An arginine on a helix near the start of the target, a peptidase from Oricola, marked one side of the site studied here. On the other side, the edge of a β-strand offered backbone hydrogen bonds and a mix of hydrophobic and acidic side chains. The binder was a nanobody, numbered sequentially along its chain rather than by an antibody scheme. All structures and effects came from comparing computed models, and none was measured.

Target sequence: MHADSDRREREELNAARKRGDILALSEILDRLPGGIGDNVIEVEIDREHGRFLYEIYYLGADGRRREITVDARDASILERGDD

Starting nanobody: QVQLVESGGGSVQAGGSLRLSCAASGNIRSLYTLGWFRQAPGKEREGVAALLELLDRTYYADSVKGRFTVSLDNAKNTVYLQMNSLKPEDTALYYCAAGERLILRGFKDSELYDYWGQGTQVTVSA

This is the structural model for those sequences.
Amino acid sequence: MHADSDRREREELNAARKRGDILALSEILDRLPGGIGDNVIEVEIDREHGRFLYEIYYLGADGRRREITVDARDASILERGDD
Amino acid sequence: QVQLVESGGGSVQAGGSLRLSCAASGNIRSLYTLGWFRQAPGKEREGVAALLELLDRTYYADSVKGRFTVSLDNAKNTVYLQMNSLKPEDTALYYCAAGERLILRGFKDSELYDYWGQGTQVTVSA
Repeated sequence: MHADSDRREREELNAARKRGDILALSEILDRLPGGIGDNVIEVEIDREHGRFLYEIYYLGADGRRREITVDARDASILERGDD
Repeated sequence: QVQLVESGGGSVQAGGSLRLSCAASGNIRSLYTLGWFRQAPGKEREGVAALLELLDRTYYADSVKGRFTVSLDNAKNTVYLQMNSLKPEDTALYYCAAGERLILRGFKDSELYDYWGQGTQVTVSA
């Protein structure tokens, strides 16, 4: 269940952020390619292979909902796609 | 599971103030976004305000900006909506909502929220 995994991941995410293991989400949004950070609709947090990921949904220039997935440690882009 | 219970609704004259409360219980540590919606008679439910404590960000609908303030008391697990300078068009059933997603500019999209209260009525007379 998406909701249940997000709950546990939120607690672990907060601990990692306090330790400095990951960037604050605001810093990640500032690092995204131009136009994305200002147009974010919502963000889902996930954990894969021991890494925190942000799945960022945003409104593209064409009005379509788009997704970009980044590594929470440094905002490196792991995936881009349509929603 | 999360439960949300609103209180603080009532009747006031235009220009008055009310503070709504939303007490959260259950697995509240899973929540990233707290929001307020309202539904006036004969209208669609609309987003009013949202708070993301993790990002220290608040969002407001244009119709309430400058008059309403959303805040959180972590010790009481209670989110508030302070409503000042109330107008008759603010009359509505007000709902507290909570999301396990970080909801930013999408704060008005009710489908992004996972939990809902039963609502508290606010009535503003001319």

Each variant was built on and compared with the parent sequence, the best design up to that point. Substituted residues always belonged to the nanobody.

The predicted effect of asparagine in place of Leu55 was weaker binding. This CDR2 leucine had rested against the target's Leu25 and Ser26, and the variant could not be placed reliably. A short polar side chain may have covered that patch poorly.

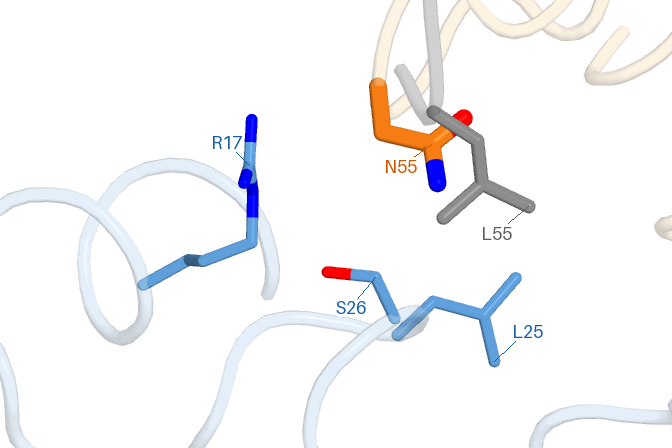
Asparagine in place of Leu55 near target Arg17, Leu25 and Ser26, with the old side chain gray, the new one orange and target residues blue. In every panel, a dashed line is a polar contact in that particular model; the text goes by what most predictions agree on, which may be fewer bonds.

For predicted binding, aspartate in place of Ser30 was inconsequential. In CDR1, serine had touched the target's Arg7, and aspartate reached Arg10 as well. The charges were complementary, but no salt bridge appeared.

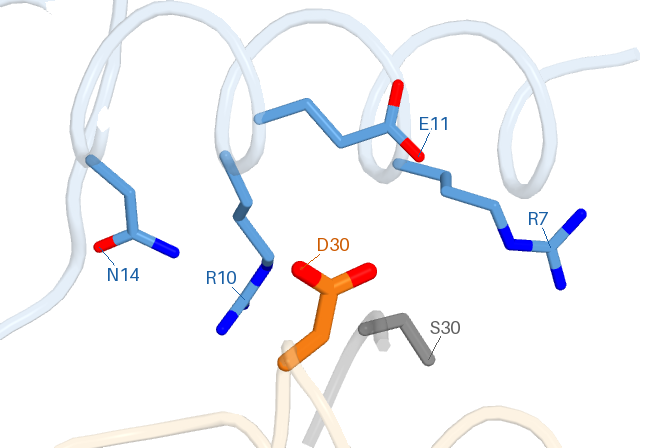
Aspartate in place of Ser30, with target Arg7, Arg10, Glu11 and Asn14.

Tryptophan in place of Gly106 was flagged for a predicted affinity loss. This CDR3 glycine had made a backbone hydrogen bond with Ile41 on the target strand. The variant had no dependable pose, perhaps because a large ring disturbed that close approach.

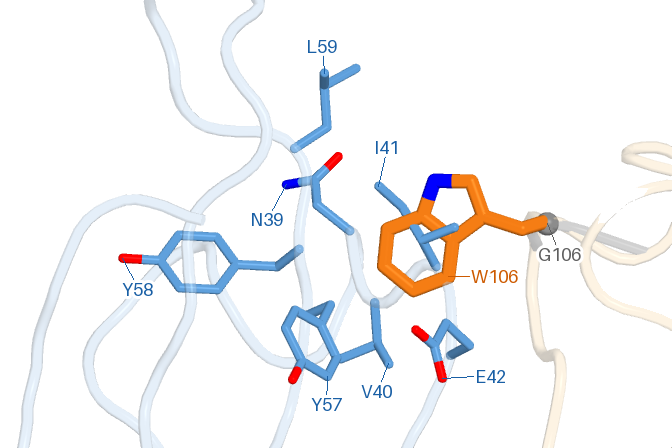
Tryptophan in place of Gly106, laid onto the earlier pose near target Val40, Ile41 and Glu42.

With leucine in place of Gly106, the modelled binder appeared to hold the target less tightly. Its placement was again uncertain, suggesting that the position favored glycine's small size or backbone freedom.

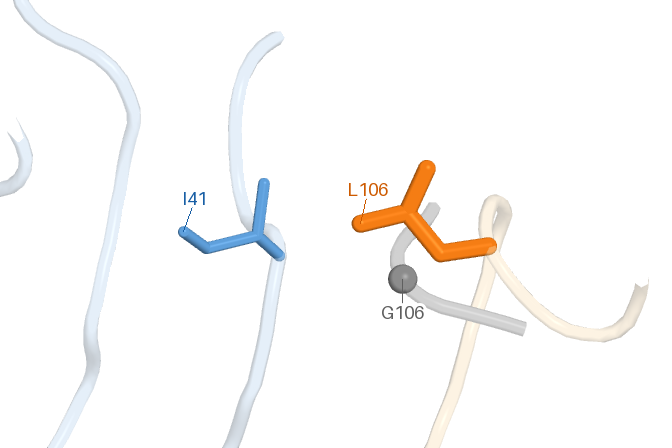
Leucine in place of Gly106, beside target Ile41.

With histidine in place of Tyr32, predicted binding went down. The CDR1 tyrosine had touched both Arg10 on the target helix and Ile45 on the strand. The smaller, more polar ring gave no trustworthy pose and may have spanned that gap less well.

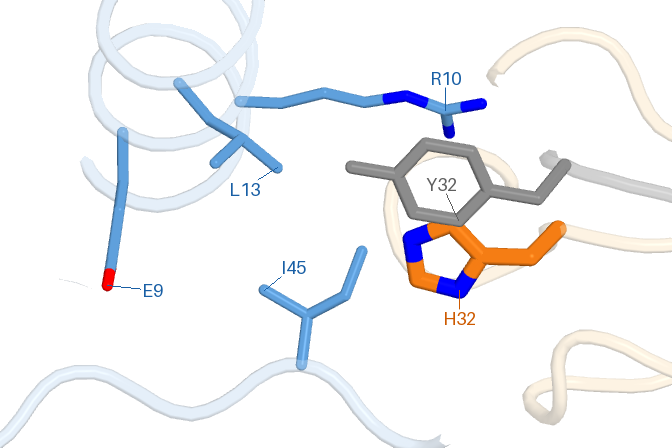
Histidine in place of Tyr32, with target Glu9, Arg10, Leu13 and Ile45.

The expected effect of tryptophan in place of Tyr32 was weaker binding. This complex was also unresolved, so a larger aromatic ring was apparently no replacement for tyrosine's shape.

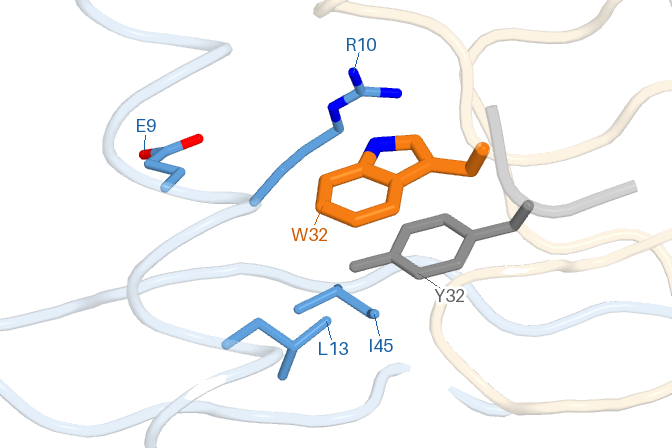
Tryptophan in place of Tyr32, with target Glu9, Arg10, Leu13 and Ile45.

For predicted binding, leucine in place of Arg105 was highly beneficial. The CDR3 arginine had hydrogen-bonded to the backbone of target Asp38. Leucine instead lay against target Asn39 and Val40, kept the backbone bond to Val40 and added one to Ile41. A compact hydrophobic group probably helped seat the loop along the strand, although the nanobody's Leu54 lost touch with target Arg17. This variant became the parent sequence.

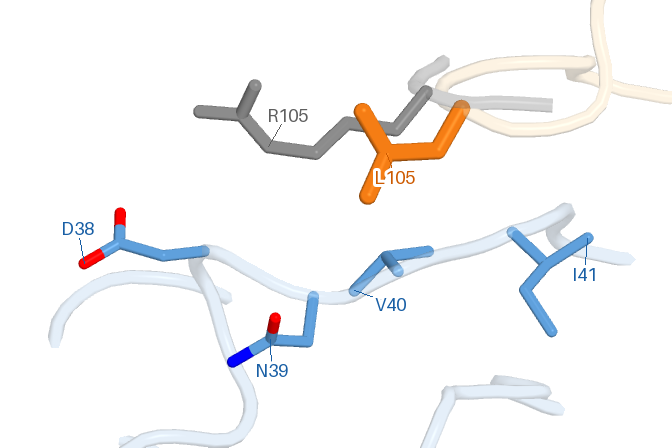
Leucine in place of Arg105, with target Asp38, Asn39, Val40 and Ile41.

Isoleucine in place of Tyr32 was flagged for a large loss of computed affinity. No credible pose emerged, and the short, branched side chain may have been unable to reproduce the ring's contacts with target Arg10 and Ile45.

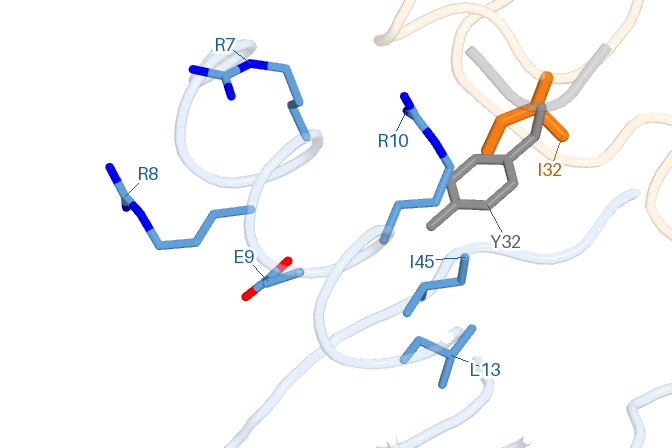
Isoleucine in place of Tyr32, with target Arg10, Leu13, Ile45 and neighbors.

With isoleucine in place of Leu102, the modelled binder appeared to grip more tightly. This CDR3 position kept its backbone bond to target Val43 and its contacts with Val43 and Ile45, and now also reached Leu25. Isoleucine's branching suits extended backbones and may have fitted this hydrophobic patch better. Although the nanobody's Arg101 lost its salt bridge to target Glu42, the substitution was carried forward.

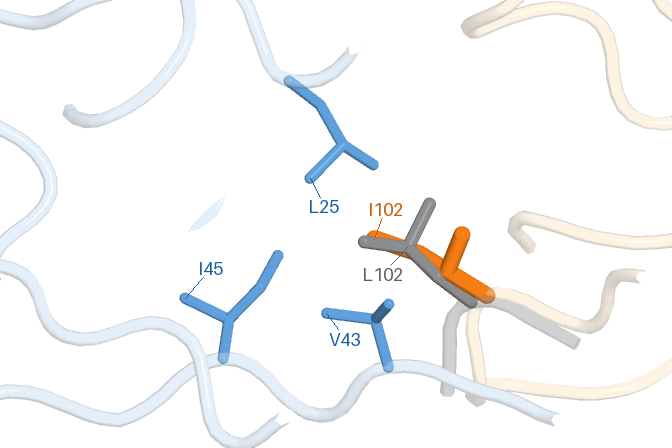
Isoleucine in place of Leu102, with target Leu25, Val43 and Ile45.

With glycine in place of Arg29, isoleucine in place of Leu104 and valine in place of Gly106, predicted binding fell sharply. Valine touched target Ile41 but lacked glycine's backbone bond to it, and position 29 lost its hydrogen bond to target Arg10. Isoleucine kept leucine's contacts. No single substitution could be blamed.

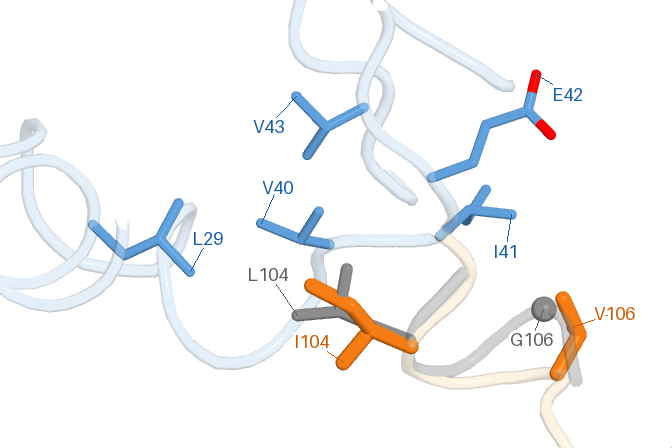
Isoleucine in place of Leu104 and valine in place of Gly106, near target Val40, Ile41 and Glu42.

The computed effect of threonine in place of Ile28 was neither stronger nor weaker binding. Neither residue made a consistent target contact from this CDR1 position, and the parent sequence stood.

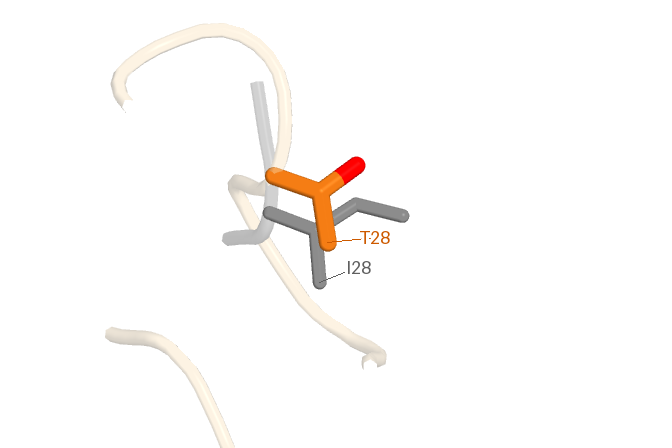
Threonine in place of Ile28, with no target residue close enough to draw.

For predicted binding, tryptophans in place of Leu31 and Arg101, together with methionine in place of Leu104, were very harmful. The variant could not be positioned with confidence. Removing the charge that paired with target Glu44 was one plausible cause, and added bulk was another.

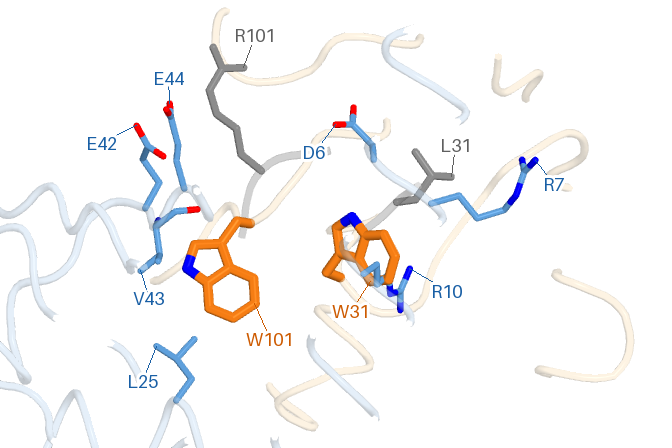
Tryptophans in place of Arg101 and Leu31, laid onto the earlier pose near target Arg10, Glu42 and Glu44.

Phenylalanines in place of Tyr32 and Leu105, with tyrosine in place of Leu55, were flagged for a large predicted affinity loss. Phe32 added contact with target Leu13, Tyr55 hydrogen-bonded to the target's Tyr54, and Phe105 traded target Asn39 for Asp38. The nanobody's Ile102 lost target Leu25, but with new salt bridges forming elsewhere, the contacts did not explain so large a drop.

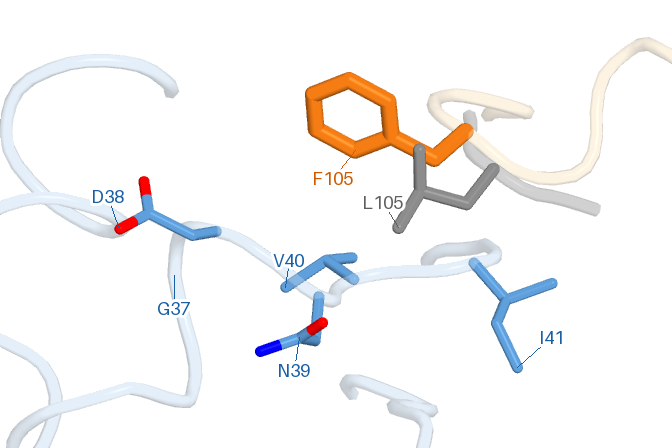
Phenylalanine in place of Leu105, with target Asp38, Asn39, Val40 and neighbors.

With glycines in place of Asn27 and Ile103 and tyrosine in place of Leu54, the modelled binder appeared to bind far less tightly. All three original residues had only grazed the target, yet no reliable pose remained. The glycines may have loosened their loops, or the tyrosine may have crowded the interface.

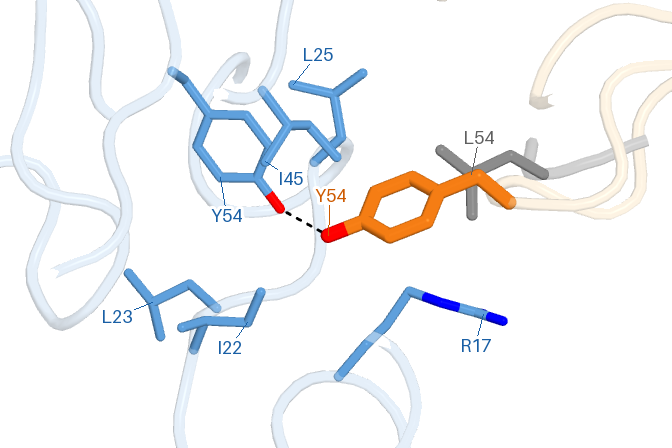
Tyrosine in place of Leu54, near target Arg17, Leu25 and Ile45.

With isoleucine in place of Leu104 on its own, predicted binding went down. Both residues touched target Val40 and made a backbone bond with Ile41, so the contacts left the loss unexplained. The swap that had helped at position 102 did not transfer along the loop.

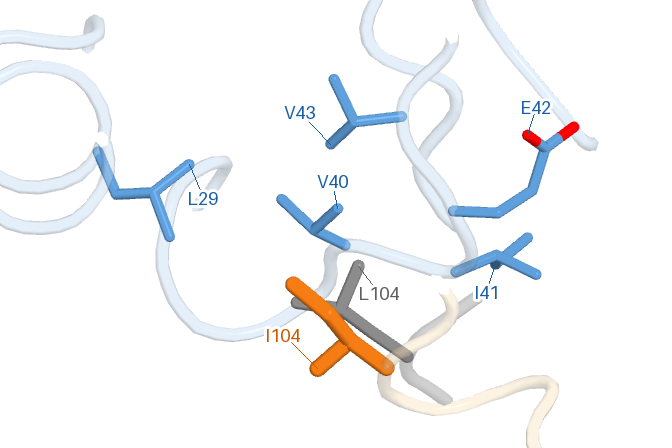
Isoleucine in place of Leu104, with target Leu29 and Val40 through Val43.

The likely effect of glycine in place of Arg29, leucine in place of Glu53 and glutamine in place of Leu55 was, as predicted by the models, much stronger binding. Gly29 bonded backbone to backbone with target Arg10, and Leu53 lay against that arginine, where glutamate had made no steady contact. The nanobody's Ile28 gained a backbone hydrogen bond to Arg10, and Tyr32 gained a hydrogen bond to target Glu9. Gln55 only brushed target Leu25, and Ile102 lost its packing with target Val43. A closer fit around the helix probably outweighed those losses, though the credit could not be divided. All three substitutions entered the parent sequence.

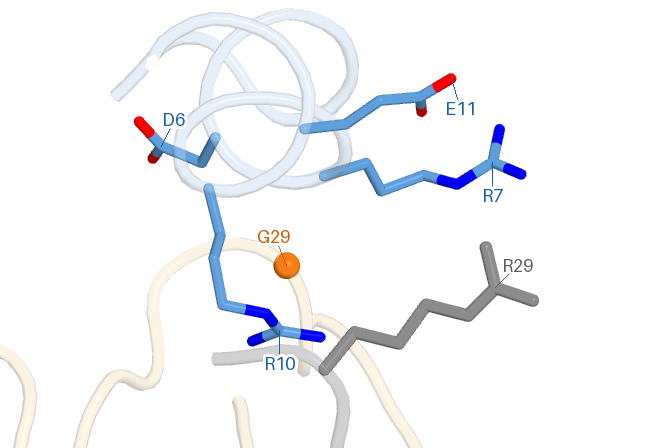
Glycine in place of Arg29, with target Asp6, Arg7, Arg10 and Glu11.

For predicted binding, aspartate in place of Leu112 was very harmful. The CDR3 leucine had leaned on target Glu42, whereas aspartate made no lasting contact, plausibly because the two acids repelled each other. The nanobody shifted, and CDR1 exchanged its backbone bonds to target Arg10 for bonds to Asn14.

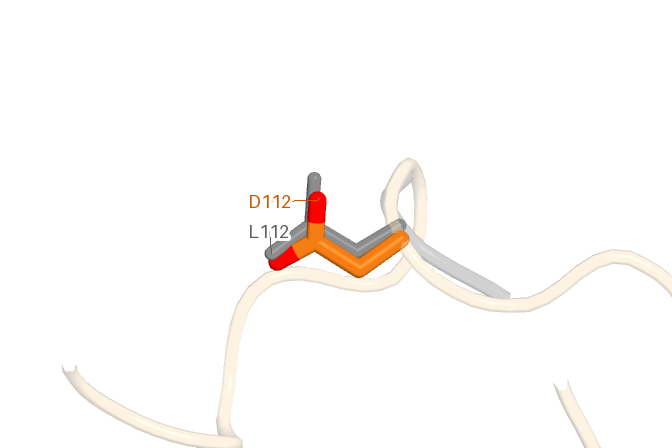
Aspartate in place of Leu112, with the old binder laid onto the new pose and no target residue close enough to draw.

Phenylalanine in place of Tyr32, with leucines in place of Ile103 and Gly106, was flagged for a large loss of modelled affinity. Lacking the hydroxyl, Phe32 lost the bond to target Glu9, and it also left Ile45. Leu103 touched target Glu42 and Leu106 kept the backbone bond to Ile41, but the pose moved and the nanobody's Arg101 lost its salt bridge to target Glu44. Any of the three could have contributed.

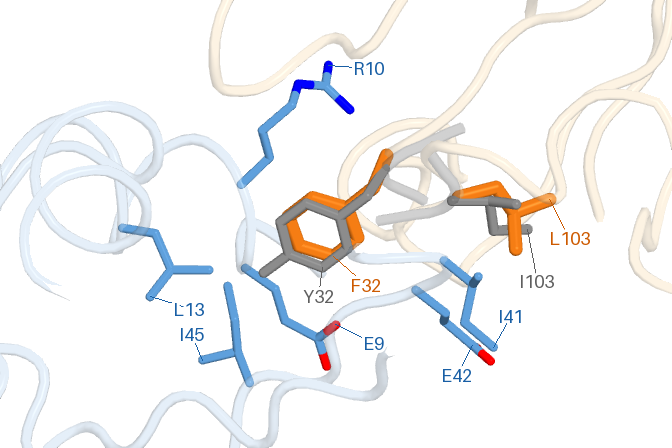
Phenylalanine in place of Tyr32 and leucine in place of Ile103, near target Glu9, Arg10, Glu42 and Ile45.

With asparagine in place of Ile28, glutamate in place of Gln55 and arginine in place of Leu104, the modelled binder appeared to bind much less tightly. Arg104 reached the backbone of target Gly37 but left Glu42, while Glu55 still only skimmed target Leu25. The pose shifted, and nanobody positions 28, 29 and 31 lost their bonds to target Arg10, as did Tyr32 to Glu9. Disruption of that network probably mattered, whichever substitution caused it.

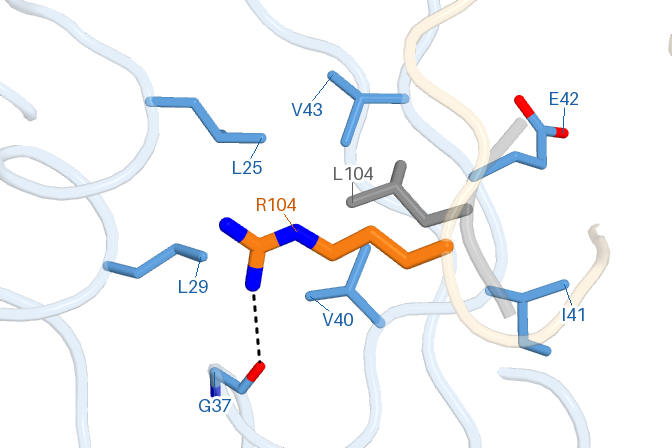
Arginine in place of Leu104, with target Gly37, Val40, Ile41, Glu42 and neighbors.

The best design overall carried Gly29, Leu53, Gln55, Ile102 and Leu105. It had a confidently modelled interface and was predicted to bind far better than the starting nanobody.

Final nanobody: QVQLVESGGGSVQAGGSLRLSCAASGNIGSLYTLGWFRQAPGKEREGVAALLLLQDRTYYADSVKGRFTVSLDNAKNTVYLQMNSLKPEDTALYYCAAGERIILLGFKDSELYDYWGQGTQVTVSA

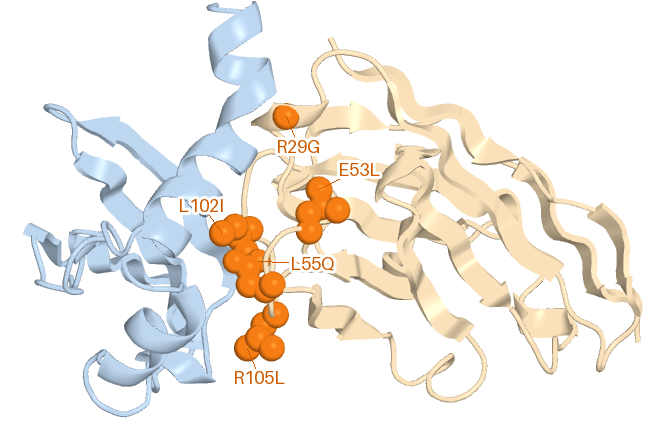
The final complex, with the target pale blue, the binder pale orange and the side chains that differ from the start as orange spheres.

The predictions favored a binder that held both the target's helix and its strand. At the helix, target Arg10 took hydrogen bonds from the CDR1 backbone and contacts from the nanobody's Leu53 and Leu54, an arrangement reached with Gly29, Leu53 and Gln55 introduced together. Tyrosine was preferred at position 32, with its ring between target Arg10 and Ile45 and a hydrogen bond to Glu9.

Along target Val40 to Val43, the models favored CDR3 backbone pairing supported by aliphatic side chains: isoleucine at 102, and leucine at 104 and 105. Glycine was preferred at 106, while Arg101 and Leu112 met the target's acidic Glu42 and Glu44. The changes to avoid, by these predictions, were added bulk at 106, replacements for Tyr32, isoleucine at 104, asparagine at 55 and a negative charge at 112.